Design review of a minibinder against ATPase P

The binder covers a largely hydrophobic surface on ATPase P from Desulfonauticus, made up of a stretch of helix, a strand and neighbouring loops. The loops also present backbone groups, a lysine and an aspartate.

Target sequence, possibly one domain of the protein: MLVLDIPGREKLVLEHLITDYNGTIALDGKVIPGVIDLFKILSKDLKIHIITADTHNNVSSQFKGLDFTIHIIDKKNQDLEKLKYIEKIGREKCVCFGNGANDCLMLEKSALGIAVLQKEGLCSSLLFTSKIVVSNILDGLELLLNPLRLVATLRI

Starting binder, 66 residues: SIAKVKRILAQLESFLRDARRAIRRLEAGGVGSAADRQALADYRRQERSILRLIREVKRRLRRLAQ

Here is the predicted structure of the unmutated complex.
Amino acid sequence: MLVLDIPGREKLVLEHLITDYNGTIALDGKVIPGVIDLFKILSKDLKIHIITADTHNNVSSQFKGLDFTIHIIDKKNQDLEKLKYIEKIGREKCVCFGNGANDCLMLEKSALGIAVLQKEGLCSSLLFTSKIVVSNILDGLELLLNPLRLVATLRI
Amino acid sequence: SIAKVKRILAQLESFLRDARRAIRRLEAGGVGSAADRQALADYRRQERSILRLIREVKRRLRRLAQ
Repeated sequence: MLVLDIPGREKLVLEHLITDYNGTIALDGKVIPGVIDLFKILSKDLKIHIITADTHNNVSSQFKGLDFTIHIIDKKNQDLEKLKYIEKIGREKCVCFGNGANDCLMLEKSALGIAVLQKEGLCSSLLFTSKIVVSNILDGLELLLNPLRLVATLRI
Repeated sequence: SIAKVKRILAQLESFLRDARRAIRRLEAGGVGSAADRQALADYRRQERSILRLIREVKRRLRRLAQ
């Protein structure tokens, strides 16, 4: 687990990292270089979950042999399906990453929602429903490895 | 709050400067390879996305100031 003690906020005890795939950790269908290496480091403290409506074989092949959960959801009502997933796990234990409108509920209701402005874009609603915005996924993942940097970001 | 919206705007403006710096570096180095052309296209796509978000945030800031 990852414990974050943020002045002015409740202590966070995180057990799960939940992320959308396309537009969050992947660009043009391919996982962004460096993501898997950071997931391996973070997986010492967090269970890694990748949520996608994409049933294309290349999603699972990029994670072959790695102990990460790939959770496939229905293309309909993705926002509710993502929320339902973190509620089942325990949303207070989840740090969530996303970039699209269908990530708004998941990011807002999670313990720590991180919006990712990747080169494919970001839904503007996430600027206001997430706690943190980053310009790329690697910076977002590295915040979880650098608690003092994360605390400084959240205090503002 | 107005303060939160101003912080979001400042952060987006910082992201824009970073994207434009990356574009200038690629253009100055000569855009010869397919990888360079792809990287430039990606940064220009990010620049356009950031500019759209800045406009939306400025609109929200103006509404809060009324």

The binder's first helix lies against target L127, F128 and V133 through S135. Its second follows the target loop from L117 to L122 and also reaches D28, S124 and F128. All structures and binding changes here are a computational model's predictions, not observations. Each trial edits the incumbent, the best design so far, and edits always name binder positions.

Trial 1. R45Y/Q46L replaces an arginine that forms a salt bridge with target D28 and rests on K119, and a glutamine that hydrogen-bonds to the target backbone at L117 and S135. Introducing the pair is predicted to lower binding. The variant has no reliable pose. Tyrosine lacks the charge and leucine the hydrogen-bonding side chain, so either loss could be responsible.

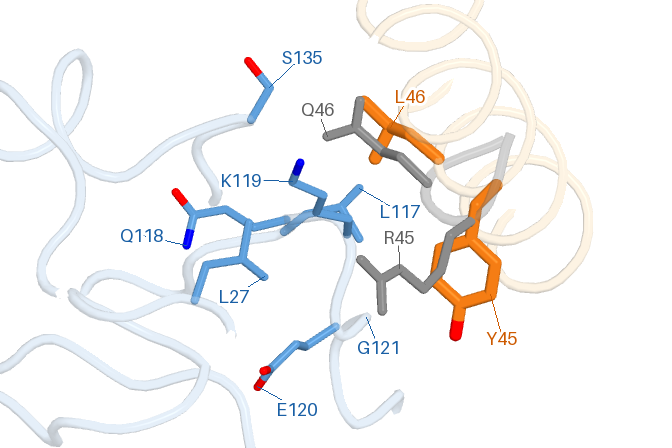
R45Y/Q46L near target L117, K119 and S135, with old side chains gray, new ones orange and target residues blue. Each close-up shows one of several predicted models, with close polar atoms joined by dashes; the description keeps to bonds found in a majority of the models.

Trial 2. L12Y/F15V alters the first helix, where L12 touches target L127 and F15 covers target V133, V134 and S135. With these edits in place, the binder is expected to bind far worse. It cannot be placed with confidence. Valine may leave the strand uncovered, or tyrosine may crowd the target helix.

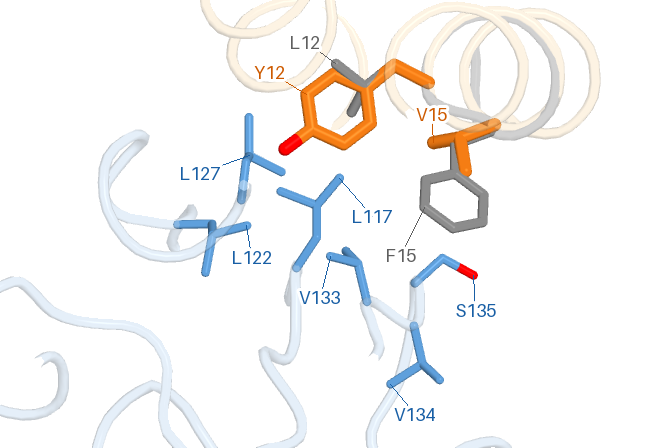
L12Y/F15V laid onto the earlier design's pose, near target L127, V133, V134 and S135.

Trial 3. D42A trims an aspartate lying against target K119. Carrying it, the binder is improved in predicted binding and becomes the incumbent. Alanine still touches that lysine, while binder R45 stops doing so. The contact apparently needs no negative charge, though this does not explain the gain.

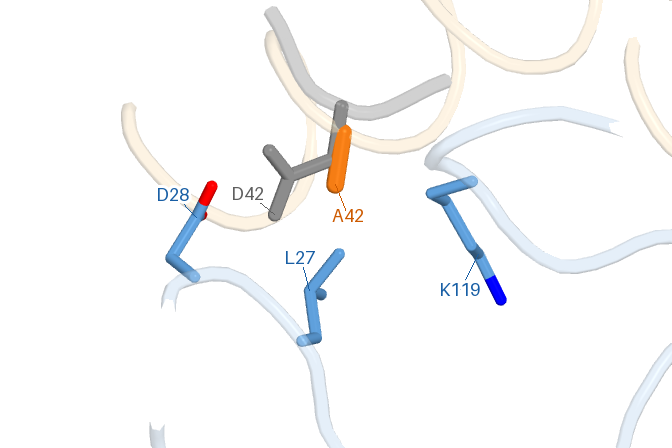
D42A beside target L27, D28 and K119.

Trial 4. Q46H/S49A changes the glutamine bonded to the target backbone at L117 and S135, and a serine grazing target L117, G121 and L122. What the pair produces in the model is tighter binding, and both edits carry forward. Histidine keeps the backbone bonds and lies against target Q118, K119 and S135. Alanine stays marginal, and binder F15 gains target L117. The ring may fit the loop better, or alanine may stabilize the helix.

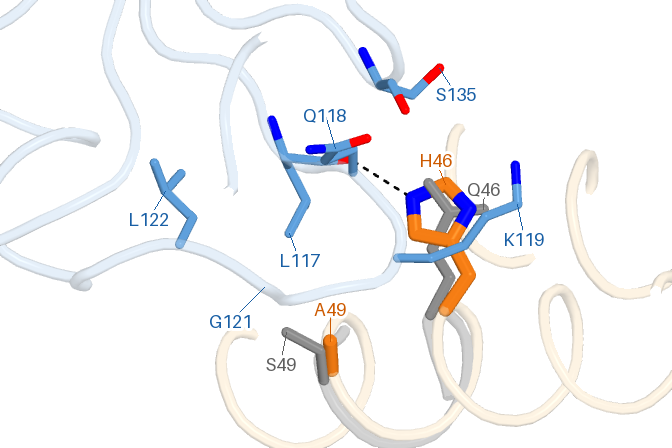
Q46H/S49A among target L117, Q118, K119, G121 and S135.

Trial 5. A42Q/L53M lengthens the alanine on target K119 and replaces a leucine nestled against target L117, L122 and S124. The computed verdict on binding is much worse, with no dependable pose. Flexible methionine may fit the hydrophobic patch poorly, but its effect cannot be separated from the glutamine's.

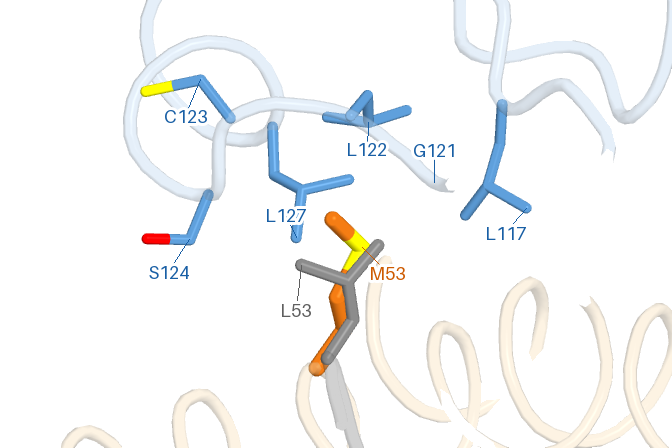
L53M near target L117, L122, S124 and L127.

Trial 6. I8Y/H46G changes the isoleucine on target L127 and F128 and the histidine bonded to target L117 and S135. Introducing these edits is predicted to lower binding sharply. No trustworthy arrangement emerges. Glycine removes the bonding side chain and tends to loosen helices, while tyrosine may be too bulky for its site.

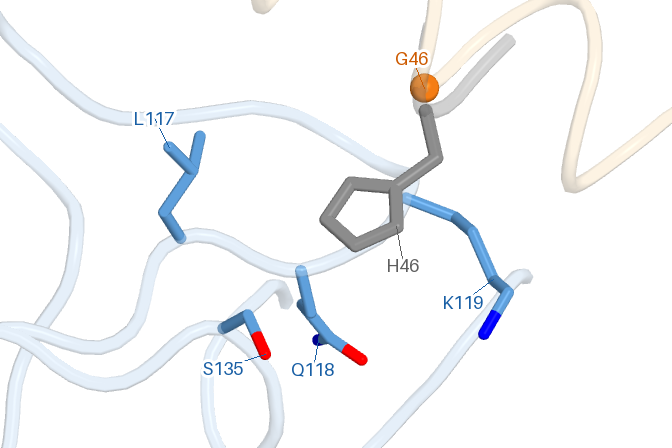
H46G laid onto the earlier design's pose, near target L117, Q118, K119 and S135.

Trial 7. R45H/H46Q/L53I edits the partner of target D28, the backbone-bonding histidine, and the leucine on target L117, L122 and S124. With all three in place, the binder is expected to bind far worse. Its position on the target is uncertain. Glutamine makes the backbone bonds in the starting design, which suggests the main cost lies in the other edits or in the combination.

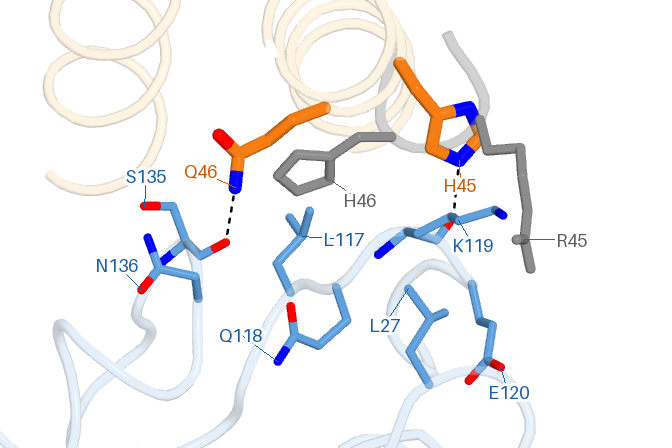
R45H/H46Q near target L117, K119, E120 and S135.

Trial 8. E56Y replaces a glutamate that hydrogen-bonds to target S124. Carrying it, the binder is impaired in modelled binding relative to the incumbent. Tyrosine leans on target S124 and F128 without that bond, and binder H46 loses its hold on target S135. The large ring may shift the helix enough to disturb contacts several turns away.

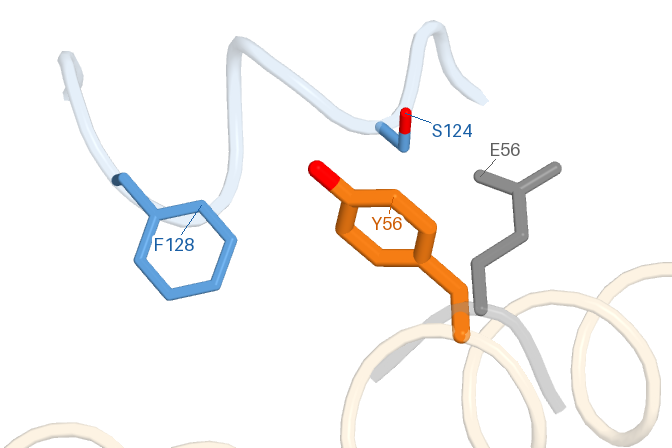
E56Y beside target S124 and F128.

Trial 9. Q11T/L53V/E56D shortens the glutamine bonded to the backbone of target V133, the leucine on target L117, L122 and S124, and the glutamate bonded to that serine. What this produces is tighter predicted binding and a new incumbent. Valine keeps both target leucines, while T11 and D56 only brush their former partners. Binder V5 gains target F128 and binder R45 regains target K119, though binder K4, F15 and Y43 each lose contact with part of the site. Shorter side chains may let the helices settle differently, outweighing the lost hydrogen bonds.

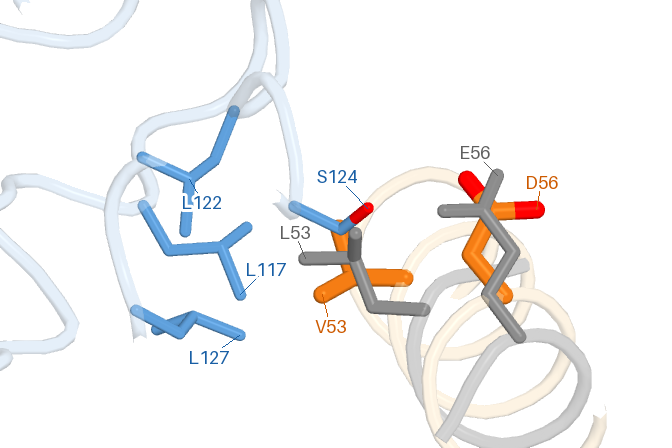
L53V/E56D near target L117, L122, S124 and L127.

Trial 10. R45D/V53I/V57L changes the arginine on target D28 and K119, the valine on target L117 and L122, and a valine skimming target S124 and L127. The computed verdict on binding is much worse. D45 keeps the lysine contact but loses the salt bridge, I53 keeps both leucines, and L57 meets target L127 and F128. Binder A42 leaves target K119. The charge reversal, the added bulk or both could be responsible.

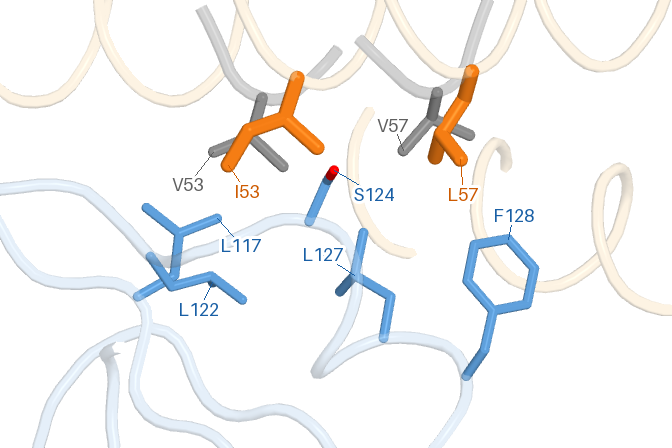
V53I/V57L near target L117, L122, L127 and F128.

Trial 11. A49E/I50L replaces an alanine lightly touching target L117, Q118, K119 and G121, and an isoleucine seated on target L117. Introducing both is predicted to lower binding greatly. The model finds no convincing pose. There is probably little room for a charged glutamate so close to the loop, although the reshaped side chain at 50 may also matter.

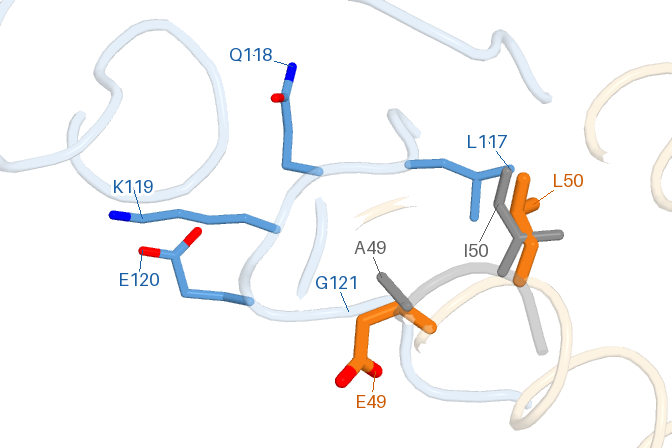
A49E/I50L along target L117 through G121.

Trial 12. V53L/D56E restores two starting residues, replacing the valine on target L117 and L122 and the aspartate just reaching target S124. With these in place, the binder is expected to bind worse. Both regain their contacts with the serine, but binder V5 loses target F128 and binder R45 loses target K119. Since T11 stays, the shorter pair itself appears useful, perhaps through the way it seats the helices.

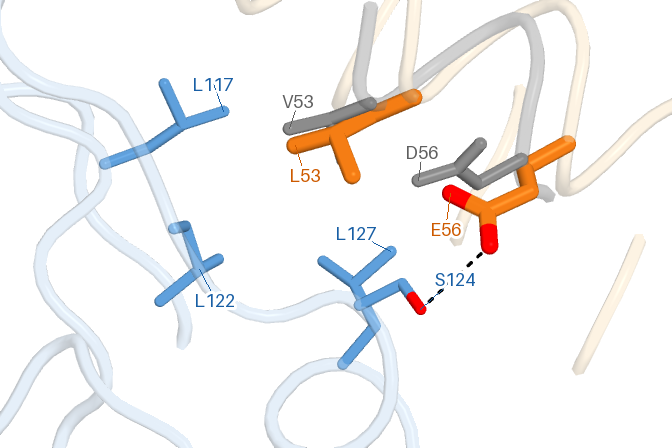
V53L/D56E near target L117, L122, S124 and L127.

Trial 13. A42D returns aspartate to the position where alanine touches target K119. Carrying it, the binder is about unchanged in predicted binding, and the incumbent stays. Aspartate touches the same lysine. Alanine's advantage in trial 3 therefore seems to depend on the surrounding sequence.

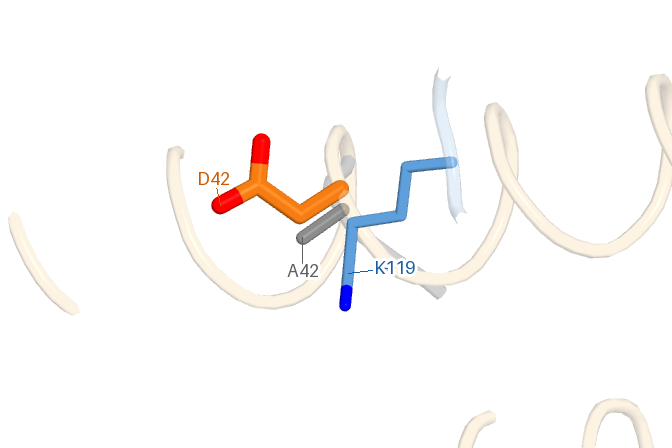
A42D beside target K119.

Trial 14. R45E/R52L replaces the arginine on target D28 and K119 and another that now has no steady target contact. What the pair produces in the model is essentially unaltered binding, and it is not kept. Glutamate forms a salt bridge with target K119, which may offset the one lost with D28. Nearby packing shifts, with gains at binder A49 and D56 and losses at A42 and V53.

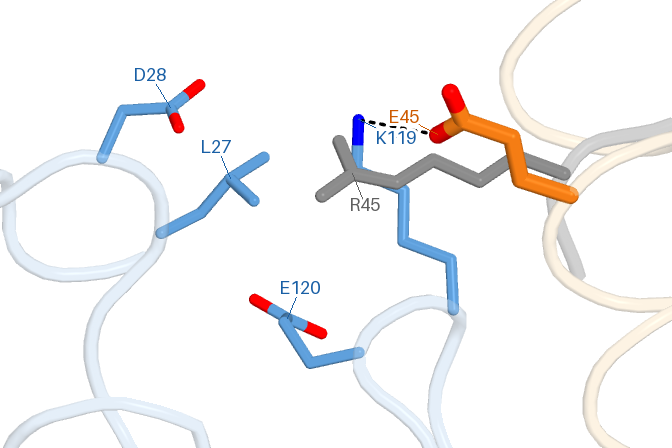
R45E near target L27, D28, K119 and E120.

Trial 15. A41R/A42D changes an alanine with no lasting target contact and its neighbour on target K119. The computed verdict on binding is improved, and both edits carry forward. R41 makes no steady contact either, and D42 stays on the lysine. Because A42D alone is neutral, the gain points to arginine, alone or together with aspartate. An effect on helix stability or overall charge is possible, but the contacts give no explanation.

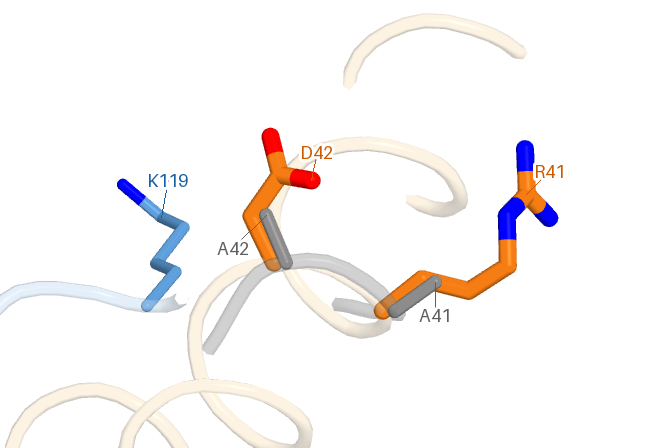
A41R/A42D near target K119.

Trial 16. V31A/Y43E alters a loop valine and a second-helix tyrosine, neither in steady contact with the target. Introducing them is predicted to raise binding, and the variant becomes the incumbent. Neither new residue engages the target consistently, so the contacts do not explain the gain, and neither edit can be credited alone.

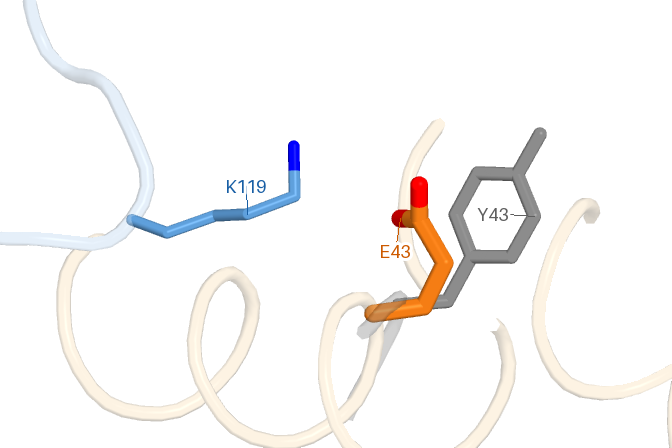
Y43E near target K119.

The best design comes from trial 16 and carries Q11T/V31A/A41R/Y43E/Q46H/S49A/L53V/E56D. It is predicted to bind far better than the start, with a confidently modelled interface.

Final binder: SIAKVKRILATLESFLRDARRAIRRLEAGGAGSAADRQALRDERRHERAILRVIRDVKRRLRRLAQ

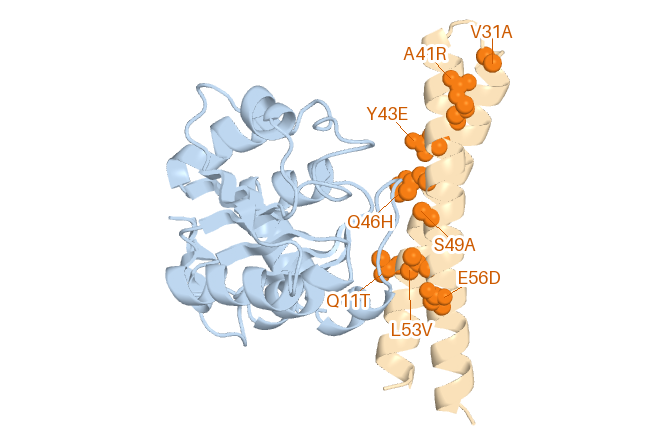
The final complex, with the target pale blue, the binder pale orange and side chains that differ from the start as orange spheres.

Against this target, the predictions favor hydrophobic cover from both binder helices. V5 and I8 meet the target helix at L127 and F128, aromatic F15 covers the target strand, and I50 and V53 meet the patch formed by target L117 and L122. Binder R60 also rests on target F128. Position 46 is best served by a side chain that bonds to the target backbone at L117 and S135, with histidine favored alongside a small alanine at 49. Position 45 suits a long charged residue: arginine for target D28 or, tested only with R52L, glutamate for target K119. Compact valine and aspartate are preferred as a pair at 53 and 56, and positions outside the direct interface can also help.

The predictions disfavor tyrosine at 56. They also disfavor combinations that add bulk at 8, 12, 49 or 57, shrink F15, or remove hydrogen bonding at 46, though none of those edits is tested alone.